# Reading a Nanobody Interface with an Rrf2 Regulator

The target is an Rrf2 family transcriptional regulator from Cytophagales: MISKTCGYAIRAIVLLNEHPGEKLGVVQIAEQLGIPQHFLSKVLKDLAKHQLISSVKGPHGGYFSNQTTPNASLIDIIHVIDGLGVLNKCFLGKDRCSQTNPCPLHNEFEKSRQYLFEVFRNRTISQLNLSDAHNLI

The starting binder is a 119-residue nanobody: EVQLVESGGGLVQPGGSLTLSCAASGFTFRSHIMAWYRQAPGKKRELVAGISDDGDYFGMDSVKGRFTISRDNAKNSVYLQMNSLRAEDTAVYYCAAWPLMRSGNEEYWGQGTLVTVSS

Predicted complex (target, then binder):
């Protein structure tokens, strides 16, 4: 459904939200998340352009969380990175599922799609963390 | 005071068309995703379509090709063009506004407009 790039964006913004007041460079973020740096550079610029995170240039610069970051929803990130049209994609490789040309699991995917949309709309960055289960109940 | 006022509902024959309108006031219209939901008798409310401030949109497969969402940021209005209407489209249709880039429960809902498709 969502792209690999959008998944990287979500992980990056969650990481930054766990380090309030810290500025992290692209290399540092890529190393901590174990993801390719070339995906991350554009992702971070797009997130900052849309004010989901902040950036500052210079030798002590980097990317950091701002007042918007913890309260942004997953659908805000999907909108910036993939566009909302990604929510219409067929899980089995068709560009669209439809009533007139359904994939084998169309009805099951339609119900799941509506549920996932409500999760994406309501889940905020502050409700996510990269820590293991030991940190939370 | 925030208002979302739907209009354009009514009784229509199968195969007919309606245009629903929603006029918004009392908030910054461009700061919200606008959406249409519907609730048929005895059913849970479901998303029909949504549209971002820049016109990027999505909609449910059951209405694709028949319904078109659009918005006019200058008039603070969102529309749902409904073509090839069927009995299963009978529902109360609600306009909704979800905040972009703002946290919390700053979503708004209209009172709804009834669409009846008689067979």
């Amino acid at each position: 459904m969502i792209s690999k790039t959008c998944g990287y964006a979500i992980r990056a913004i969650v990481l930054l939200n766990e380090h309030p007041g810290e500025k992290l460079g692209v290399v540092q973020i890529a190393e901590q998340l174990g993801i390719p740096q070339h995906f991350l550079s554009k992702v971070l610029k797009d997130l900052a352009k849309h004010q989901l995170i902040s950036s500052v240039k210079g030798p002590h610069g980097g990317y950091f969380s701002n007042q918007t970051t913890p309260n942004a929803s997953l659908i805000d990130i999907i909108h910036v990175i993939d566009g909302l049209g990604v929510l219409n994609k067929c899980f089995l490789g068709k560009d669209r599922c439809s009533q007139t040309n359904p994939c084998p699991l169309h009805n099951e995917f339609e119900k799941s799609r509506q549920y996932l949309f409500e999760v994406f709309r309501n889940r905020t960055i502050s409700q996510l963390n990269l820590s293991d289960a030991h940190n939370l109940i | 005071e925030v208002q979302l006022v739907e209009s354009g509902g009514g009784l229509v024959q199968p195969g007919g068309s309606l245009t629903l309108s929603c006029a918004a006031s009392g908030f910054t219209f461009r700061s919200h995703i606008m959406a249409w939901y519907r609730q048929a008798p005895g059913k849970k409310r479901e998303l029909v379509a949504g549209i971002s401030d820049d016109g990027d949109y999505f909609g449910m497969d059951s209405v694709k090709g028949r319904f078109t969402i659009s918005r006019d940021n200058a008039k603070n209005s969102v529309y749902l063009q409904m073509n090839s209407l069927r009995a299963e489209d009978t529902a109360v249709y609600y306009c909704a506004a979800w905040p972009l880039m703002r946290s919390g429960n700053e979503e708004y809902w209209g009172q709804g407009t009834l669409v009846t498709v008689s067979s």

The site is mostly helical, with target Leu84, Leu87 and Phe117 offering hydrophobic surface among the polar His79, Asn88 and Arg121. The binder meets it with its framework and its CDR2 and CDR3 loops. Numbering runs sequentially along each chain, following no antibody scheme.

Every structure here is a computed model, and every binding outcome is predicted rather than measured. Each round mutates the best design so far, the incumbent, and is judged against it.

## CDR2 and the surface around target His79

Round 1. How does S52T alter the way the binder recognises the target?

Prediction: recognition is essentially unchanged. In CDR2, Ser52 rests against target His79 and hydrogen-bonds to it. Threonine keeps the contact without the bond, while binder Asp56 also settles against His79, perhaps compensating. The starting design remains the incumbent.

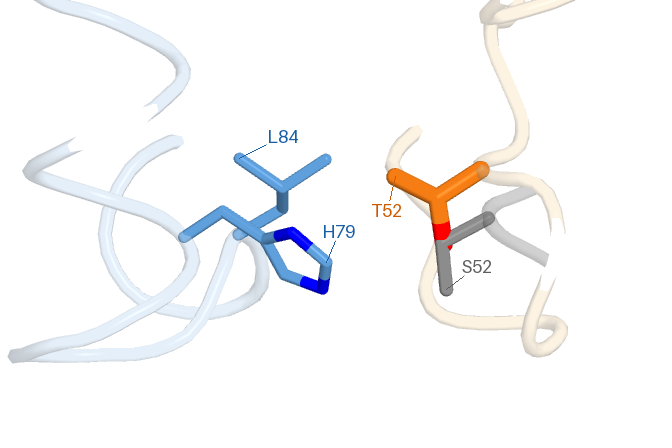
S52T beside target His79 and Leu84, with the old side chain gray, the new one orange and target residues blue. Here and below, any dashes link polar atoms that lie close in one sampled model; only those that persist from model to model count as bonds in the text.

Round 2. Assuming the G59F variant were built, would it beat the incumbent?

Prediction: probably not; they would be even. Gly59 in CDR2 hydrogen-bonds to target Asn88 through its backbone. Phenylalanine preserves that bond, which needs no side chain, and its ring adds no contact. Glycine stays.

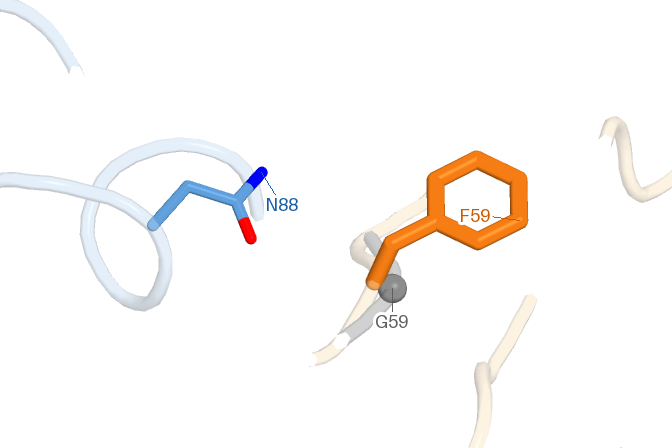
G59F beside target Asn88.

Round 3. Does S52A+S103R impair binding?

Prediction: no, it improves binding. Binder Ala52 lies against target His79 without serine's hydrogen bond, and binder Asp56 joins it there. In CDR3, position 103 trades a glancing contact with target Asn71 for one with Thr68, while binder Arg102 gains target Thr124. Neither mutation can take sole credit, and both enter the incumbent.

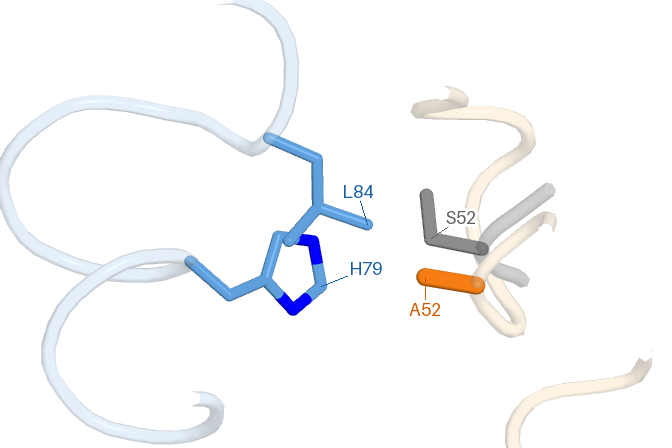
S52A with target His79 and Leu84.

Round 4. Is D56I+R102D worth synthesizing for tighter binding?

Prediction: no, it probably binds worse. Asp56 in CDR2 fits against target His79, Gly83 and Leu84 and hydrogen-bonds to the Leu84 backbone. Isoleucine cannot supply that bond and only grazes Leu84 and Gly85. In CDR3, Asp102 gives up arginine's contacts with target Asn71 and Thr124. Either loss could matter, and the pair is dropped.

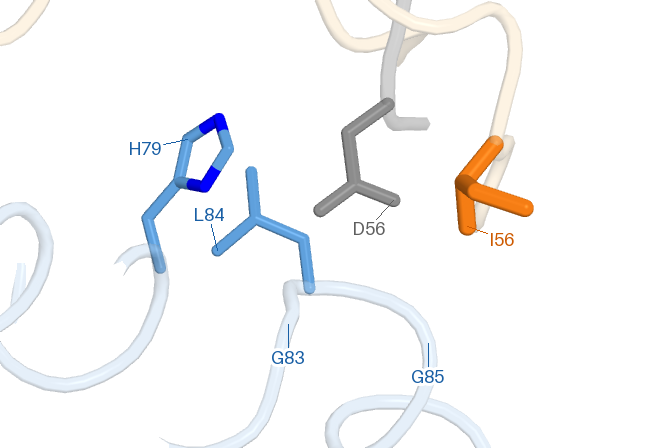
D56I with target His79, Gly83, Leu84 and Gly85.

Round 5. With D54L+Y57V, would the complex be more or less stable?

Prediction: far less stable. In the incumbent's CDR2, Asp54 hydrogen-bonds to target His79, and Tyr57 brushes target Leu84, Gly85 and Asn88. Leucine's side chain cannot hydrogen-bond, but the variant has no reliable modelled position, so the cause is uncertain. Neither mutation is kept.

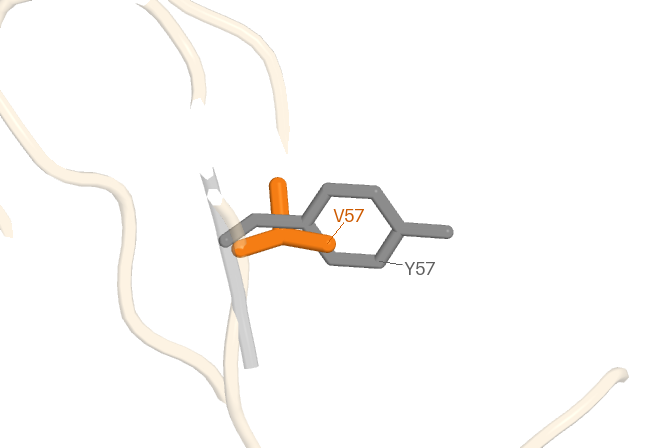
Y57V laid onto the earlier design's pose, with no target residue close enough to draw.

## The hydrophobic patch and its rim

Round 6. Is it true that F58H+W98E would leave binding unaffected?

Prediction: no, binding would drop sharply. Phe58 in CDR2 covers target Leu84, Leu87 and Phe117, while Trp98 in CDR3 lies against target Phe117 and Arg121. Making both polar plausibly strips the patch of its cover, although the variant cannot be placed with confidence. The incumbent stands.

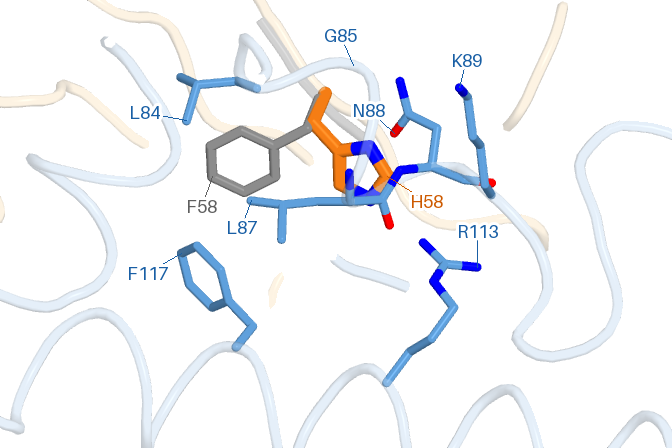
F58H laid onto the earlier design's pose, with target Leu84, Gly85, Leu87, Asn88, Lys89, Arg113 and Phe117.

Round 7. How does I33V+W98Y alter recognition of the target?

Prediction: recognition worsens greatly. In CDR1, valine loses Ile33's faint contact with target Ile75. Binder Tyr98 still meets target Phe117 and Arg121, as tryptophan does. Two smaller side chains may fill the interface less well, and binder Leu47 loses a backbone hydrogen bond to target Gln114, but the contacts hardly explain so large a fall. Both are discarded.

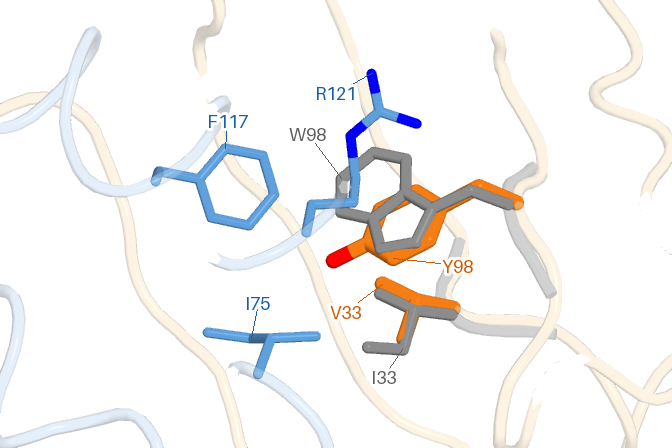
I33V+W98Y with target Ile75, Phe117 and Arg121.

Round 8. If A52R+L100Y were built, would it outdo the incumbent?

Prediction: probably not; it would fall far short. Binder Ala52 sits against target His79, and Leu100 in CDR3 skims target Asp76. Both replacements are bulkier, so crowding is plausible, but no dependable pose is available to show it. Neither is retained.

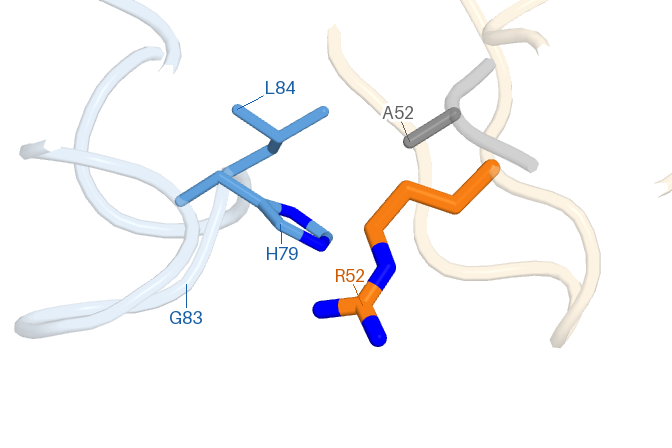
A52R with target His79, Gly83 and Leu84.

Round 9. Does Y57L impair binding?

Prediction: yes, binding is impaired. Leucine keeps Tyr57's light touch on target Leu84 and Gly85 but not Asn88. Elsewhere, binder Tyr37 loses a hydrogen bond to target Arg121, binder Phe58 loses target Leu87, and binder Arg102 approaches the like-charged Arg121. The cost may therefore be indirect. Tyrosine stays.

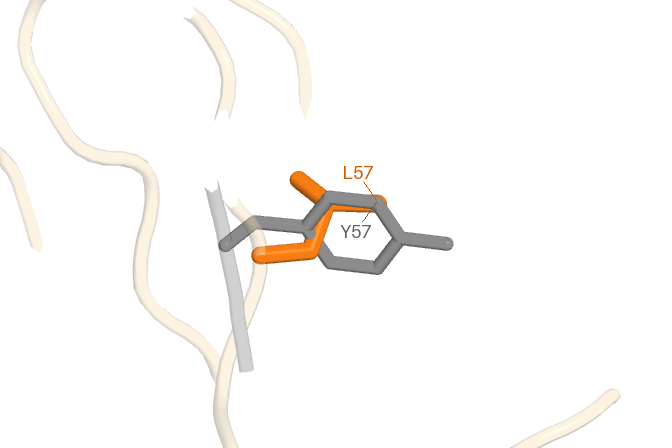
Y57L, with no target residue near enough to draw.

Round 10. Is D53S+F58D worth making if the goal is tighter binding?

Prediction: no, it probably binds far worse. Asp53 in CDR2 only brushes target His79, whereas binder Phe58 covers the hydrophobic patch. Burying a carboxylate there would be costly, though with two mutations and no trustworthy pose this remains an inference. The incumbent holds.

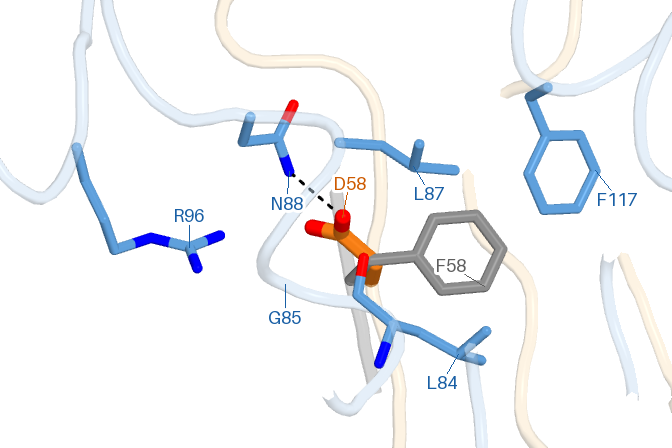
F58D with target Leu84, Gly85, Leu87, Asn88, Arg96 and Phe117.

## Charged side chains in CDR2 and CDR3

Round 11. If D54S+R103T went into the binder, would the complex gain or lose stability?

Prediction: it would be less stable. Binder Ser54 stays near target His79 but lacks aspartate's hydrogen bond, and binder Thr103 loses arginine's slight contact with target Thr68. New hydrogen bonds from framework Ser62 to target Glu110 apparently do not compensate. The pair is set aside.

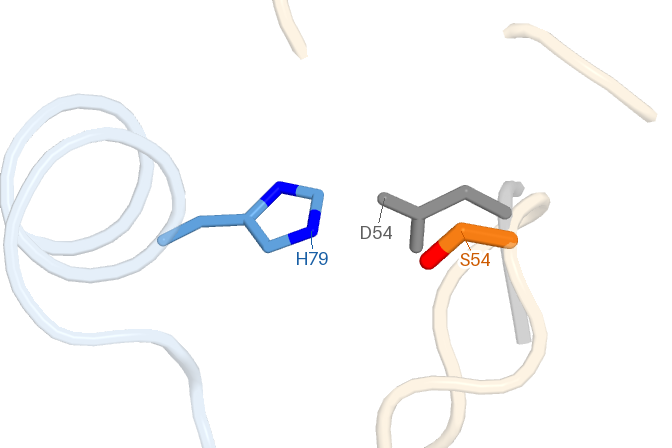
D54S beside target His79.

Round 12. Is it true that D53L+R103P would make no difference to binding?

Prediction: no, binding would drop. Binder Leu53 loses aspartate's marginal contact with target His79. Position 103 moves from grazing target Thr68 to resting on Asn71, while binder Arg102 loses target Asn71 and Thr124. Proline's restricted backbone may reshape CDR3, but its effect is not isolated. Neither mutation goes forward.

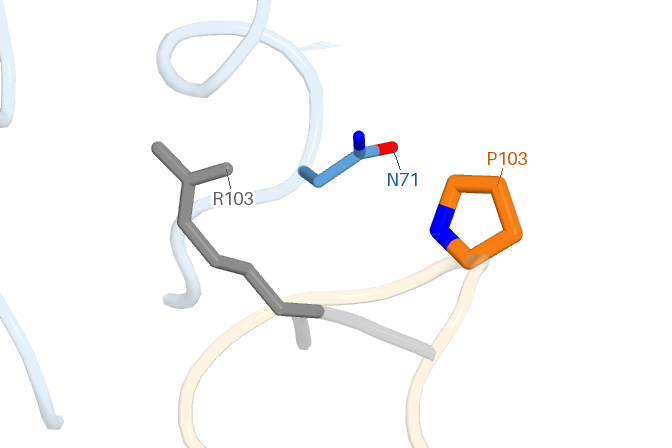
R103P beside target Asn71, with the old binder laid onto the new pose.

Round 13. How does D56I alone alter recognition?

Prediction: recognition worsens. As in round 4, isoleucine forfeits Asp56's close fit and its hydrogen bond to the target Leu84 backbone. Binder Asp54 again loses its bond to target His79, and a new backbone bond from binder Tyr57 to target Asn88 seems insufficient. D56I is thus unfavorable even without R102D, probably because this stretch of target backbone suits a polar partner. Aspartate stays.

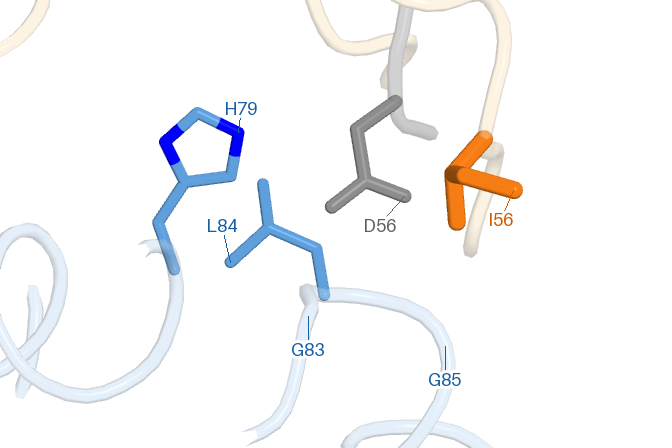
D56I with target His79, Gly83, Leu84 and Gly85.

## Across the site, from target Phe117 to Asp76

Round 14. Assuming F58V+M101Y were built, would it beat the incumbent?

Prediction: most likely, yes. Binder Val58 keeps hydrophobic contact with target Leu84 and Phe117 while giving up Leu87. In CDR3, Met101 lies against target Leu52 and Thr68; tyrosine lies against Leu52 and Asp76 and preserves the backbone hydrogen bond to Asp76. Binder Asp56 also replaces Asp54 as the hydrogen-bond partner of target His79. The broad ring may suit its surface better, but the credit cannot be divided. Both mutations join the incumbent.

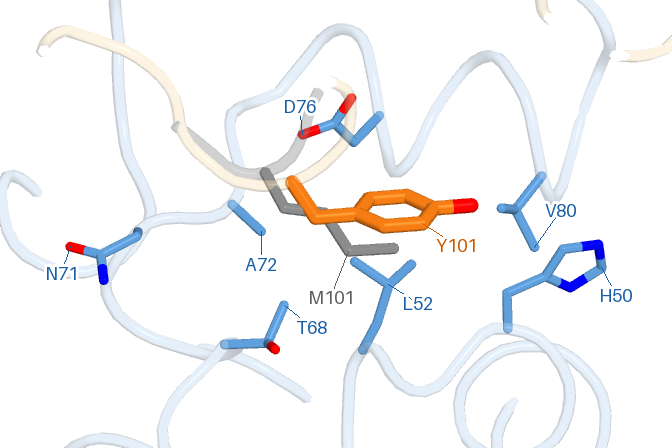
M101Y with target His50, Leu52, Thr68, Asn71, Ala72, Asp76 and Val80.

Round 15. Does V58L impair binding?

Prediction: yes, binding weakens. Leucine meets the same target residues as valine, Leu84 and Phe117, so the contacts do not explain the difference. Hydrophobic residues appear not to be interchangeable here, and valine stays.

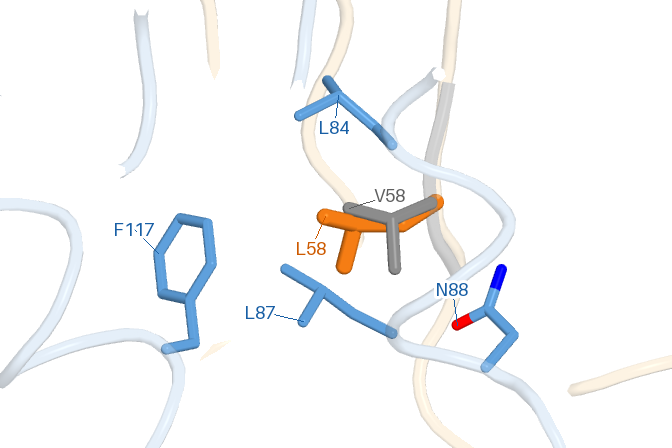
V58L with target Leu84, Leu87, Asn88 and Phe117.

Round 16. Is R103E worth synthesizing for a tighter complex?

Prediction: no, it probably binds worse. Neither Arg103 in this incumbent nor its replacement holds a steady contact with the target. Reversing the charge could act at a distance, but the contacts offer no explanation. Arginine is retained.

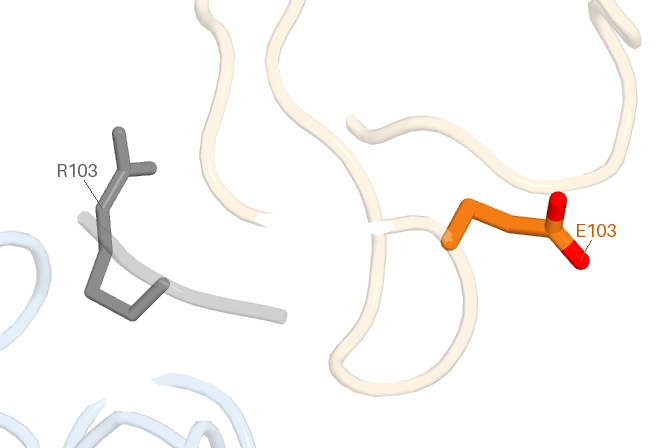
R103E with the old binder laid onto the new pose and no target residue close enough to draw.

Round 17. Would Y57F+V58D make the complex more or less stable?

Prediction: much less stable. In the incumbent, Tyr57 shares a backbone-to-backbone hydrogen bond with target Gly85, and Val58 sits on the hydrophobic patch. The variant docks differently, with Phe57 grazing target His38 and Asp58 meeting target Gln37 and hydrogen-bonding to His38. As in round 10, a charge at 58 is the likely problem, though it is again not isolated. Both are dropped.

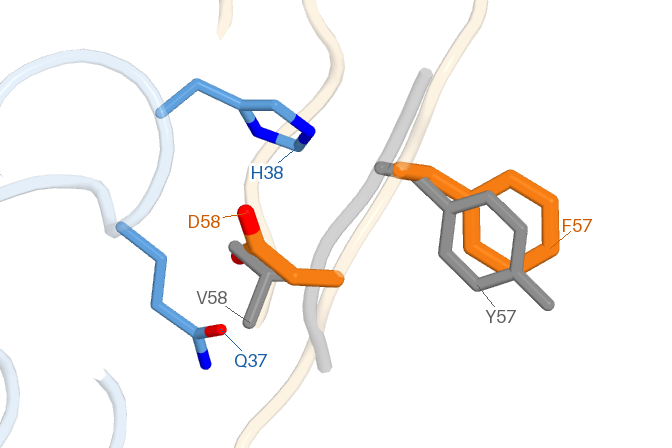
Y57F+V58D with target Gln37 and His38, the old binder laid onto the new pose.

Round 18. Is it true that I33Y would leave binding unaffected?

Prediction: no, binding would rise. Ile33 in CDR1 scarcely reaches target Ile75. Tyrosine presses against target Ile75 and Asp76 and hydrogen-bonds to Asp76, while binder Tyr101 gains a bond to the target His50 backbone. A longer side chain with a ring and a hydroxyl seems to suit these hydrophobic and acidic neighbours. I33Y is carried forward.

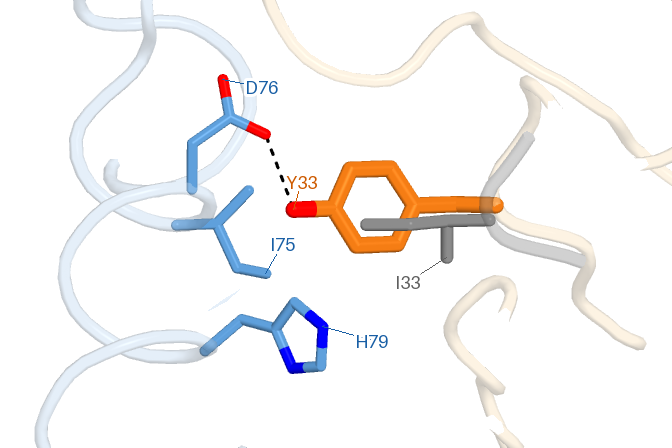
I33Y with target Ile75, Asp76 and His79.

## The whole interface

The best design overall carries I33Y+S52A+F58V+M101Y+S103R and is predicted to bind far better than the start, with a confidently modelled interface.

Its sequence is: EVQLVESGGGLVQPGGSLTLSCAASGFTFRSHYMAWYRQAPGKKRELVAGIADDGDYVGMDSVKGRFTISRDNAKNSVYLQMNSLRAEDTAVYYCAAWPLYRRGNEEYWGQGTLVTVSS

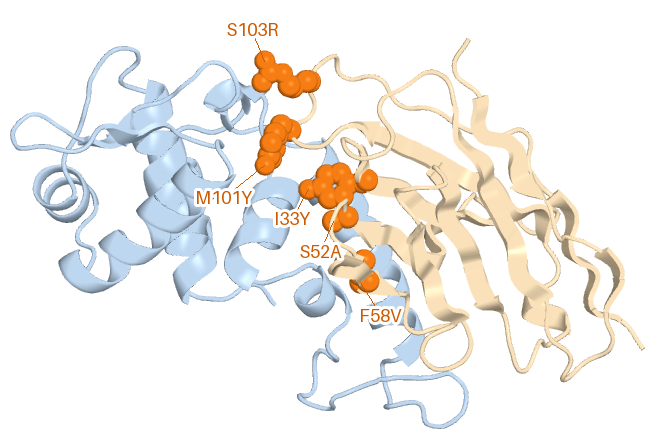
The final complex, with the target pale blue, the binder pale orange and side chains that differ from the start as orange spheres.

What does this target want from a binder? The predictions favor hydrophobic cover for target Leu84, Leu87 and Phe117, supplied by binder Val58, Trp98 and Leu47. Around target Asp76 they favor tyrosine at binder position 33, along with Tyr101, whose benefit is seen only together with Val58.

Near target His79, the favored binder has a small residue at 52, aspartate at 56 to bond with the target backbone, and tyrosine at 57. Polar contacts complete the modelled interface: binder Tyr37 and Glu107 engage target Arg121, binder Asp61 pairs with target Arg113, and binder Ser62 bonds to target Glu110.

The predictions argue against binder Ile56, Leu57 and Glu103, and against leucine in place of Val58. Less directly, because the evidence comes from paired mutations, they favor keeping Asp53, Asp54 and Trp98, avoiding bulk at 52, and keeping polar or charged side chains out of position 58.